Biochemist: What is the target, and where does the starting design sit on it?

Structural biologist: It is a bacterial C_GCAxxG_C_C family protein, possibly just one domain, paired with an 83-residue minibinder. All structures and binding changes here come from computation, not from laboratory measurement.

Biochemist: The target sequence is: MERREFLKSCSAGLALGAGALAANGVARAAEGKPELDADKLAKSAYEHFIPGGLTCCESVALAGCEALGVKSDLIPDITLGLAGGVGLQGQTCGSLTGAALVLSLGVAAQEKDYATKKKRTLQATARVYKQFEEQFGATNCRQLCGLDLTTPEGMQKLMGGVKKDVCSKFVDAAARTMTKELVGFQSAGAA

And the starting binder is: DLEYAERQVFEFIHMGDFLKADEMEFDMDVEDDGKNYKLHVKVTRDGDNLVVKLSLYNLDSDSDEPEEVARFTVPVSELSKLQ

This is the structural model for those sequences.
Amino acid sequence: MERREFLKSCSAGLALGAGALAANGVARAAEGKPELDADKLAKSAYEHFIPGGLTCCESVALAGCEALGVKSDLIPDITLGLAGGVGLQGQTCGSLTGAALVLSLGVAAQEKDYATKKKRTLQATARVYKQFEEQFGATNCRQLCGLDLTTPEGMQKLMGGVKKDVCSKFVDAAARTMTKELVGFQSAGAA
Amino acid sequence: DLEYAERQVFEFIHMGDFLKADEMEFDMDVEDDGKNYKLHVKVTRDGDNLVVKLSLYNLDSDSDEPEEVARFTVPVSELSKLQ
């Protein structure tokens, strides 16, 4: 069934009246460049993740790139392999790997010296990683969410509630700490 | 809204195929026009096809019986069309 046919089937089958919320408009409320504000970037990442239906890494990466004005046909596609803790293997949470990608782009936009760029990127990413670990007690997806996403049972639980009720907190937290680092880059660059 | 429900259902179908599940199912809440529904999604493997069944519970009704609102079959070779 094509996407348009699915939409028609669901709409007809729901037998719902006019006046549905413009949730698609809400999901796209972050259209345009968000300011480097932790609340706004966390909200943008959340909107990509829950109403937008994207993975945790995609969601954080999109929010960050929108805020940085980074445009590329490769984004968010280069993040897909990081979903579910690297190919569903339950390793590093995608919200952290998404933050790492955004921090790399944020430093690269302002620093062209390779050694300095590498050092600043690794230091900022390490601070985000360590703060996340302090807050939640772990950084790997399997330990954070309690699910094995390589199994049907784990996927059923993820989609049935854990994504919205648990994983969204990790997306929010990573987006906020990532934004704190991005703000620091702007201040250093203005000097 | 309905676009979010579509994305979740499509994701679930793709993951069901990827994980080689014989059967997967989940519920999601849907609110439209002030009314509350629960959408039940069931994906069952039938050879080289996935059979998808969507059922609704009207949470504002006294009836516990779900209504099947859609049933379709997706050949595994055509899953890329569900985007």

Structural biologist: The binder's helix lies across the target, with Y4 and R7 near target P51, F12 against target Q156 and M159, and L19 against target T150 and M155. Its first strand runs beside target Q156 to G160, and its L54 reaches target F6.

Biochemist: What does E6→R + D17→E do?

Structural biologist: Predicted binding is essentially unchanged, so we keep the starting design. E6 only grazes target F6, whereas R6 rests on target C10 in a shifted pose. Residue 17 makes no lasting contact in either form.

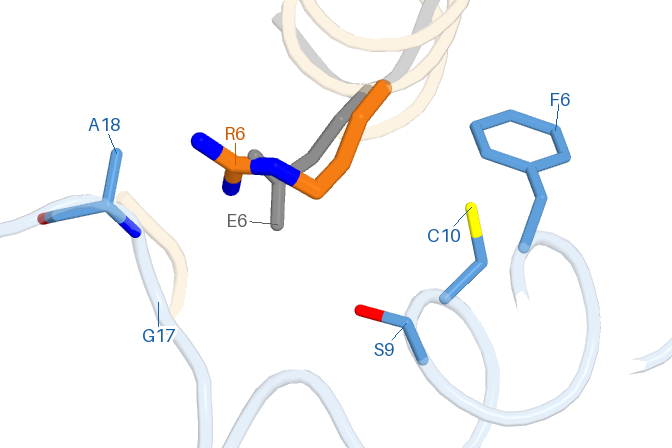
E6→R near target F6, S9 and C10, with the old side chain gray, the new one orange and target residues blue. Each close-up shows one of several predicted models, with close polar atoms joined by dashes; only those that persist from model to model count as bonds in the text.

Biochemist: And L19→K + D33→S?

Structural biologist: This mutant is a far poorer predicted binder, with no reliable pose. L19 lies against target T150 and M155, where a charge may be unwelcome. D33 has no steady contact, but its substitution could contribute too.

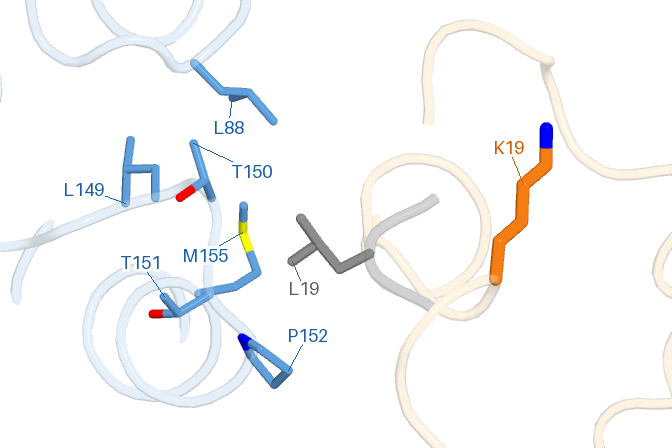
L19→K, overlaid on the earlier pose, near target T150 and M155.

Biochemist: What about L19→Y?

Structural biologist: Predicted binding is improved, and this becomes the current lead. Tyrosine keeps leucine's contacts, adds target L149, T151 and P152, and hydrogen-bonds to the L149 backbone. A broad ring with a polar tip seems to suit this mix of nonpolar surface and accessible backbone.

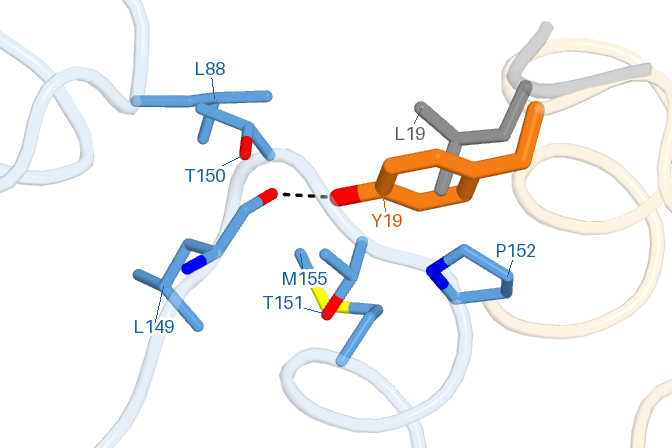
L19→Y beside target L149 to P152 and M155.

Biochemist: How does L56→W fare?

Structural biologist: It is expected to reduce affinity sharply. L56, on the third strand, touches target R3, and with tryptophan there is no dependable pose. The large ring may crowd the interface or the binder's own fold.

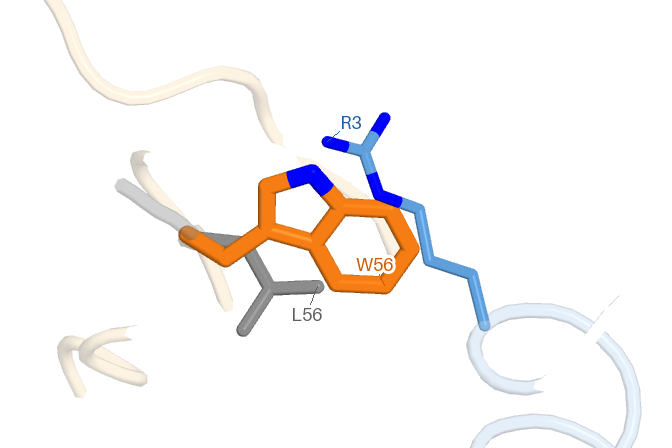
L56→W, overlaid on the earlier pose, near target R3.

Biochemist: What comes of F10→I + A70→E?

Structural biologist: The mutant is a better predicted binder and becomes the current lead. The pose shifts, residue 10 trades target C10 for L14, and binder Q8 loses its packing on target M159. Where A70 only brushes target L7, the longer E70 lies against both L7 and S11. Either substitution could account for the gain.

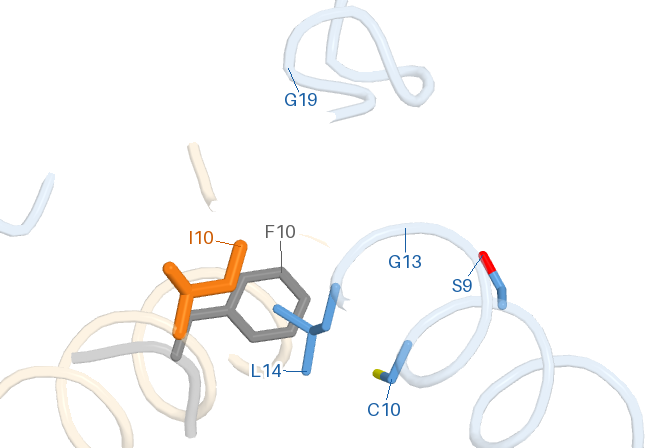
F10→I near target C10, G13 and L14.

Biochemist: And R7→V + M24→R + E67→A?

Structural biologist: Predicted binding is greatly reduced, and no convincing pose emerges. Valine cannot supply R7's side-chain hydrogen bonding to the target P51 backbone, and arginine brings charge where M24 nestles against target P152, M155 and Q156. E67 has no stable contact at this stage. The causes can't be separated.

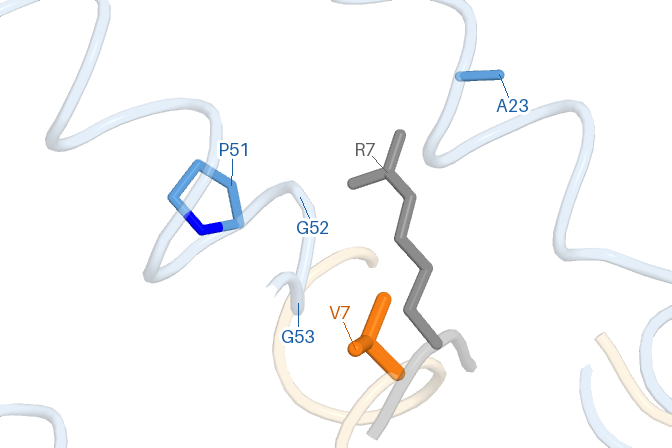
R7→V near target P51, G52 and G53.

Biochemist: What happens with Q8→N + Y19→L + N49→S?

Structural biologist: The set is expected to reduce affinity substantially. Leucine gives up the hydrogen bond to target L149 and the packing on L149 and T151, which fits tyrosine's earlier advantage, though the other substitutions may matter. N8 settles on target M159, which Q8 only skims, residue 49 stays out of contact, and binder L56 picks up target F6.

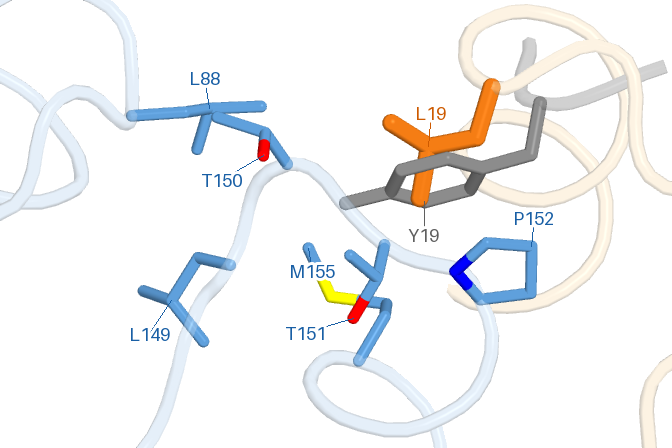
Y19→L beside target L149 to P152 and M155.

Biochemist: What about L56→W + S80→P?

Structural biologist: It is a much poorer predicted binder, without a trustworthy pose. L56 now only grazes target L7, and S80 sits in a loop with no steady contact. Since W56 alone gives a similar loss, proline need not be responsible.

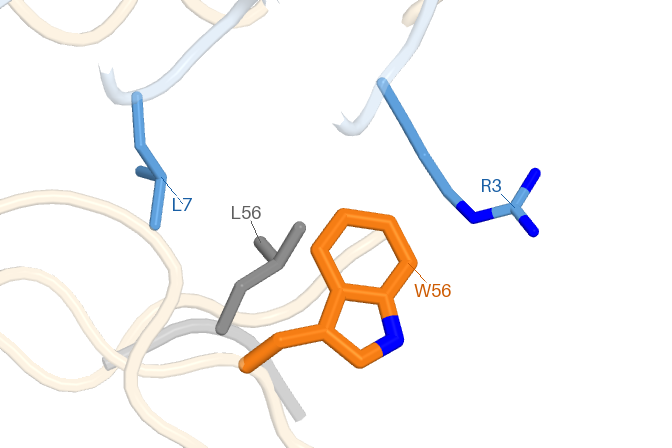
L56→W, overlaid on the earlier pose, near target R3 and L7.

Biochemist: How about M15→Y + E25→Q + N36→K?

Structural biologist: This is expected to enhance affinity, and all three carry forward. M15 touches only target M155, while Y15 spans M155 and M159. Aromatic rings pair well with methionine, a plausible but unisolated explanation. Residue 25 keeps its backbone hydrogen bond to target Q156, and residue 36 stays clear. Binder Q8 and L56 also regain target M159 and R3, respectively.

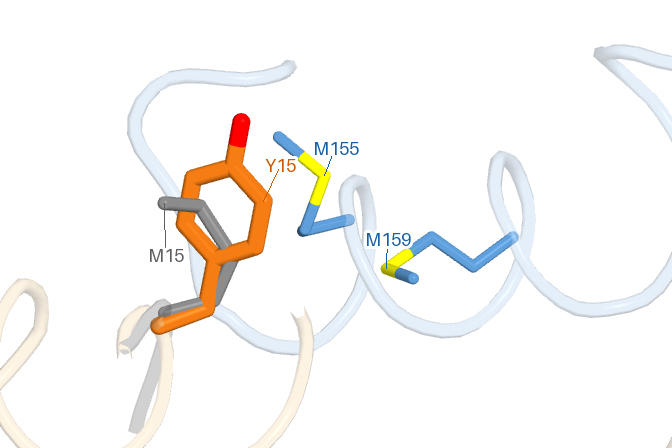
M15→Y with target M155 and M159.

Biochemist: And Q8→W + Y37→D + L82→T?

Structural biologist: Predicted binding is drastically reduced, leaving the pose uncertain. All three positions touch the target: Q8 at M159, Y37 at R3 through packing and a hydrogen bond, and L82 at G13 and L14. Added bulk at the first or lost surface at the others could be responsible.

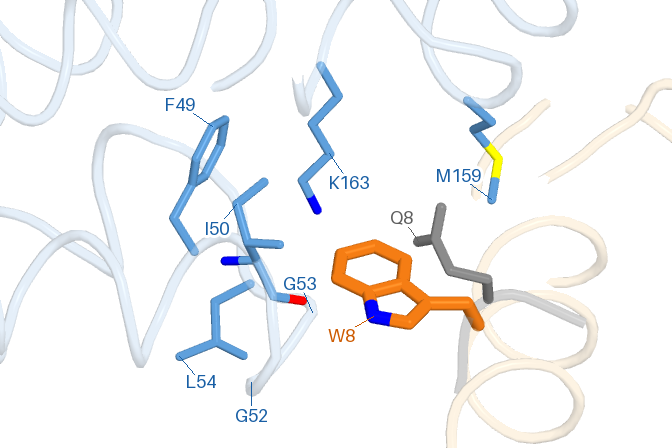
Q8→W, overlaid on the earlier pose, near target I50, G53 and M159.

Biochemist: What does E6→Y + F26→M do?

Structural biologist: It gives a better predicted binder, now the current lead. E6 contacts target F6 and C10 and hydrogen-bonds to S9. Tyrosine loses that bond but packs against all three plus target L21, a largely nonpolar patch that may suit a ring. M26 retains phenylalanine's contacts with target M159 and G160, so its share is unclear.

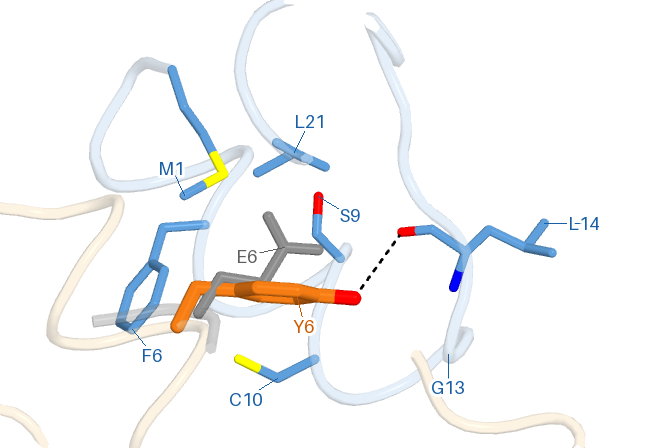
E6→Y among target F6, S9, C10 and L21.

Biochemist: And A21→L alone?

Structural biologist: Predicted binding is strongly reduced. This loop residue still meets target P152, but binder M24 loses target M155 and Q156, and binder M26 loses G160. Binder K81 gains target G17. The larger side chain probably levers the neighboring strand away.

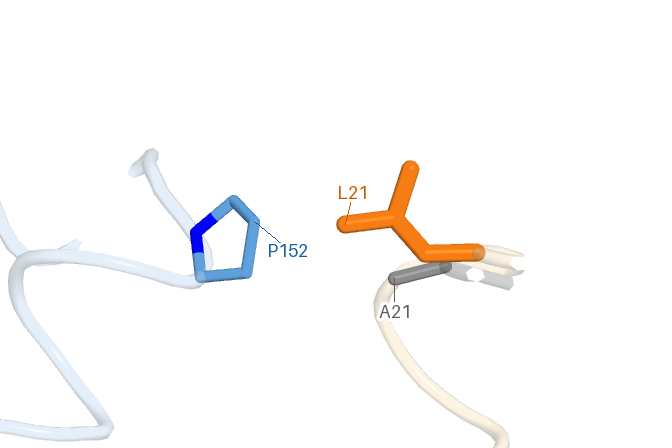
A21→L next to target P152.

Biochemist: What about Y6→R + M26→F + L56→W?

Structural biologist: This mutant is a far poorer predicted binder and has no reliable placement. It removes the ring lying on target F6, S9, C10 and L21, restores phenylalanine by target M159 and G160, and puts the previously costly tryptophan by target R3.

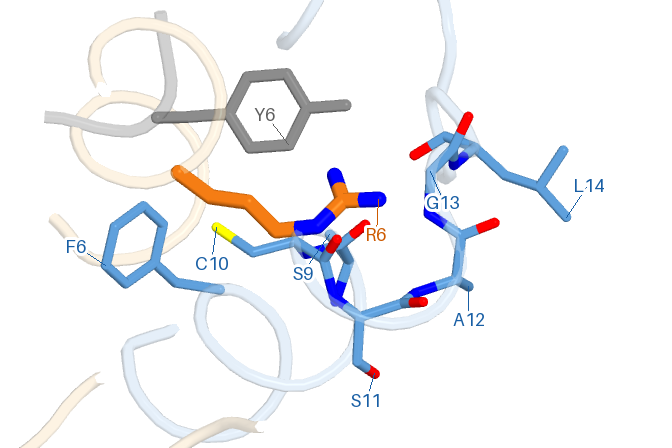
Y6→R, overlaid on the earlier pose, near target F6, S9 and C10.

Biochemist: And just Y6→R + M26→F?

Structural biologist: That too is expected to reduce affinity greatly, again without a dependable pose, so the loss doesn't require W56. Losing tyrosine's packing may contribute, but R6 and F26 are tolerated together in the first mutant. The contacts don't explain so large a drop.

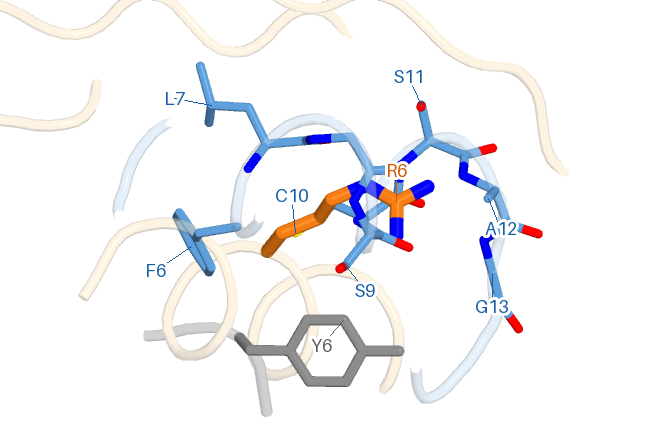
Y6→R, overlaid on the earlier pose, beside target F6 to G13.

Biochemist: How does Y4→E + R7→F fare?

Structural biologist: Predicted binding is about unchanged, and the current lead stays. Residue 4 keeps target P51 but loses I50. F7 gives up the P51 hydrogen bond, keeps target G52 and adds A27 and R28. Elsewhere, binder Q8 gains a hydrogen bond to the target I50 backbone while some packing on target F6, S9 and C10 disappears. Gains and losses apparently balance.

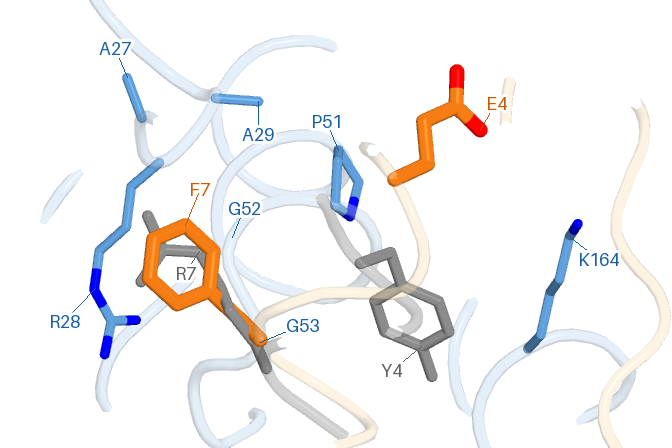
R7→F + Y4→E near target A27, R28, P51 and G52.

Biochemist: What about Y4→F + A5→E + Y6→F?

Structural biologist: Predicted binding is reduced, so none is kept. The partners stay the same: target I50 and P51 for residue 4, target F6 for residue 5, and target F6, S9, C10 and L21 for residue 6. The contacts offer no explanation, though the lost hydroxyls or a charge beside target F6 might matter.

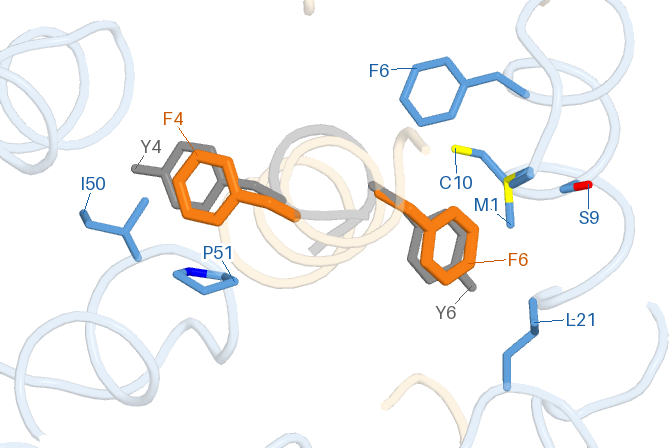
Y6→F + Y4→F near target F6, C10, L21, I50 and P51.

Biochemist: Which design comes out best overall?

Structural biologist: The one carrying E6→Y + F10→I + M15→Y + L19→Y + E25→Q + F26→M + N36→K + A70→E. It is a far better predicted binder than the start, with a confidently modelled interface. Its sequence is: DLEYAYRQVIEFIHYGDFYKADEMQMDMDVEDDGKKYKLHVKVTRDGDNLVVKLSLYNLDSDSDEPEEVERFTVPVSELSKLQ

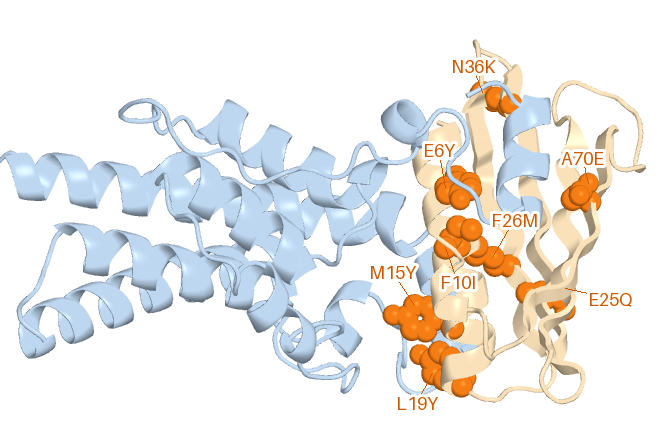
The final complex, with the target pale blue, the binder pale orange and side chains that differ from the start as orange spheres.

Biochemist: So what does this target want from a binder?

Structural biologist: The predictions favor broad, uncharged side chains along target L149 to G160. The clearest case is binder Y19, which both packs and hydrogen-bonds to the backbone. F12, Y15, M24 and M26 cover the nearby methionines, and a small alanine at 21 appears to let the strand sit close.

On the target's N-terminal helix, the favored design places Y6 by target F6 and C10, E70 by target S11, and E67 and E68 in salt bridges with target R3. Y6, Y15, M26 and E70 all arrive with other substitutions, so their individual value is uncertain. Binder positions 4 and 7 seem more adaptable. The predictions argue most directly against leucine at 21 and tryptophan at 56, and less directly against lysine at 19 or arginine at 24.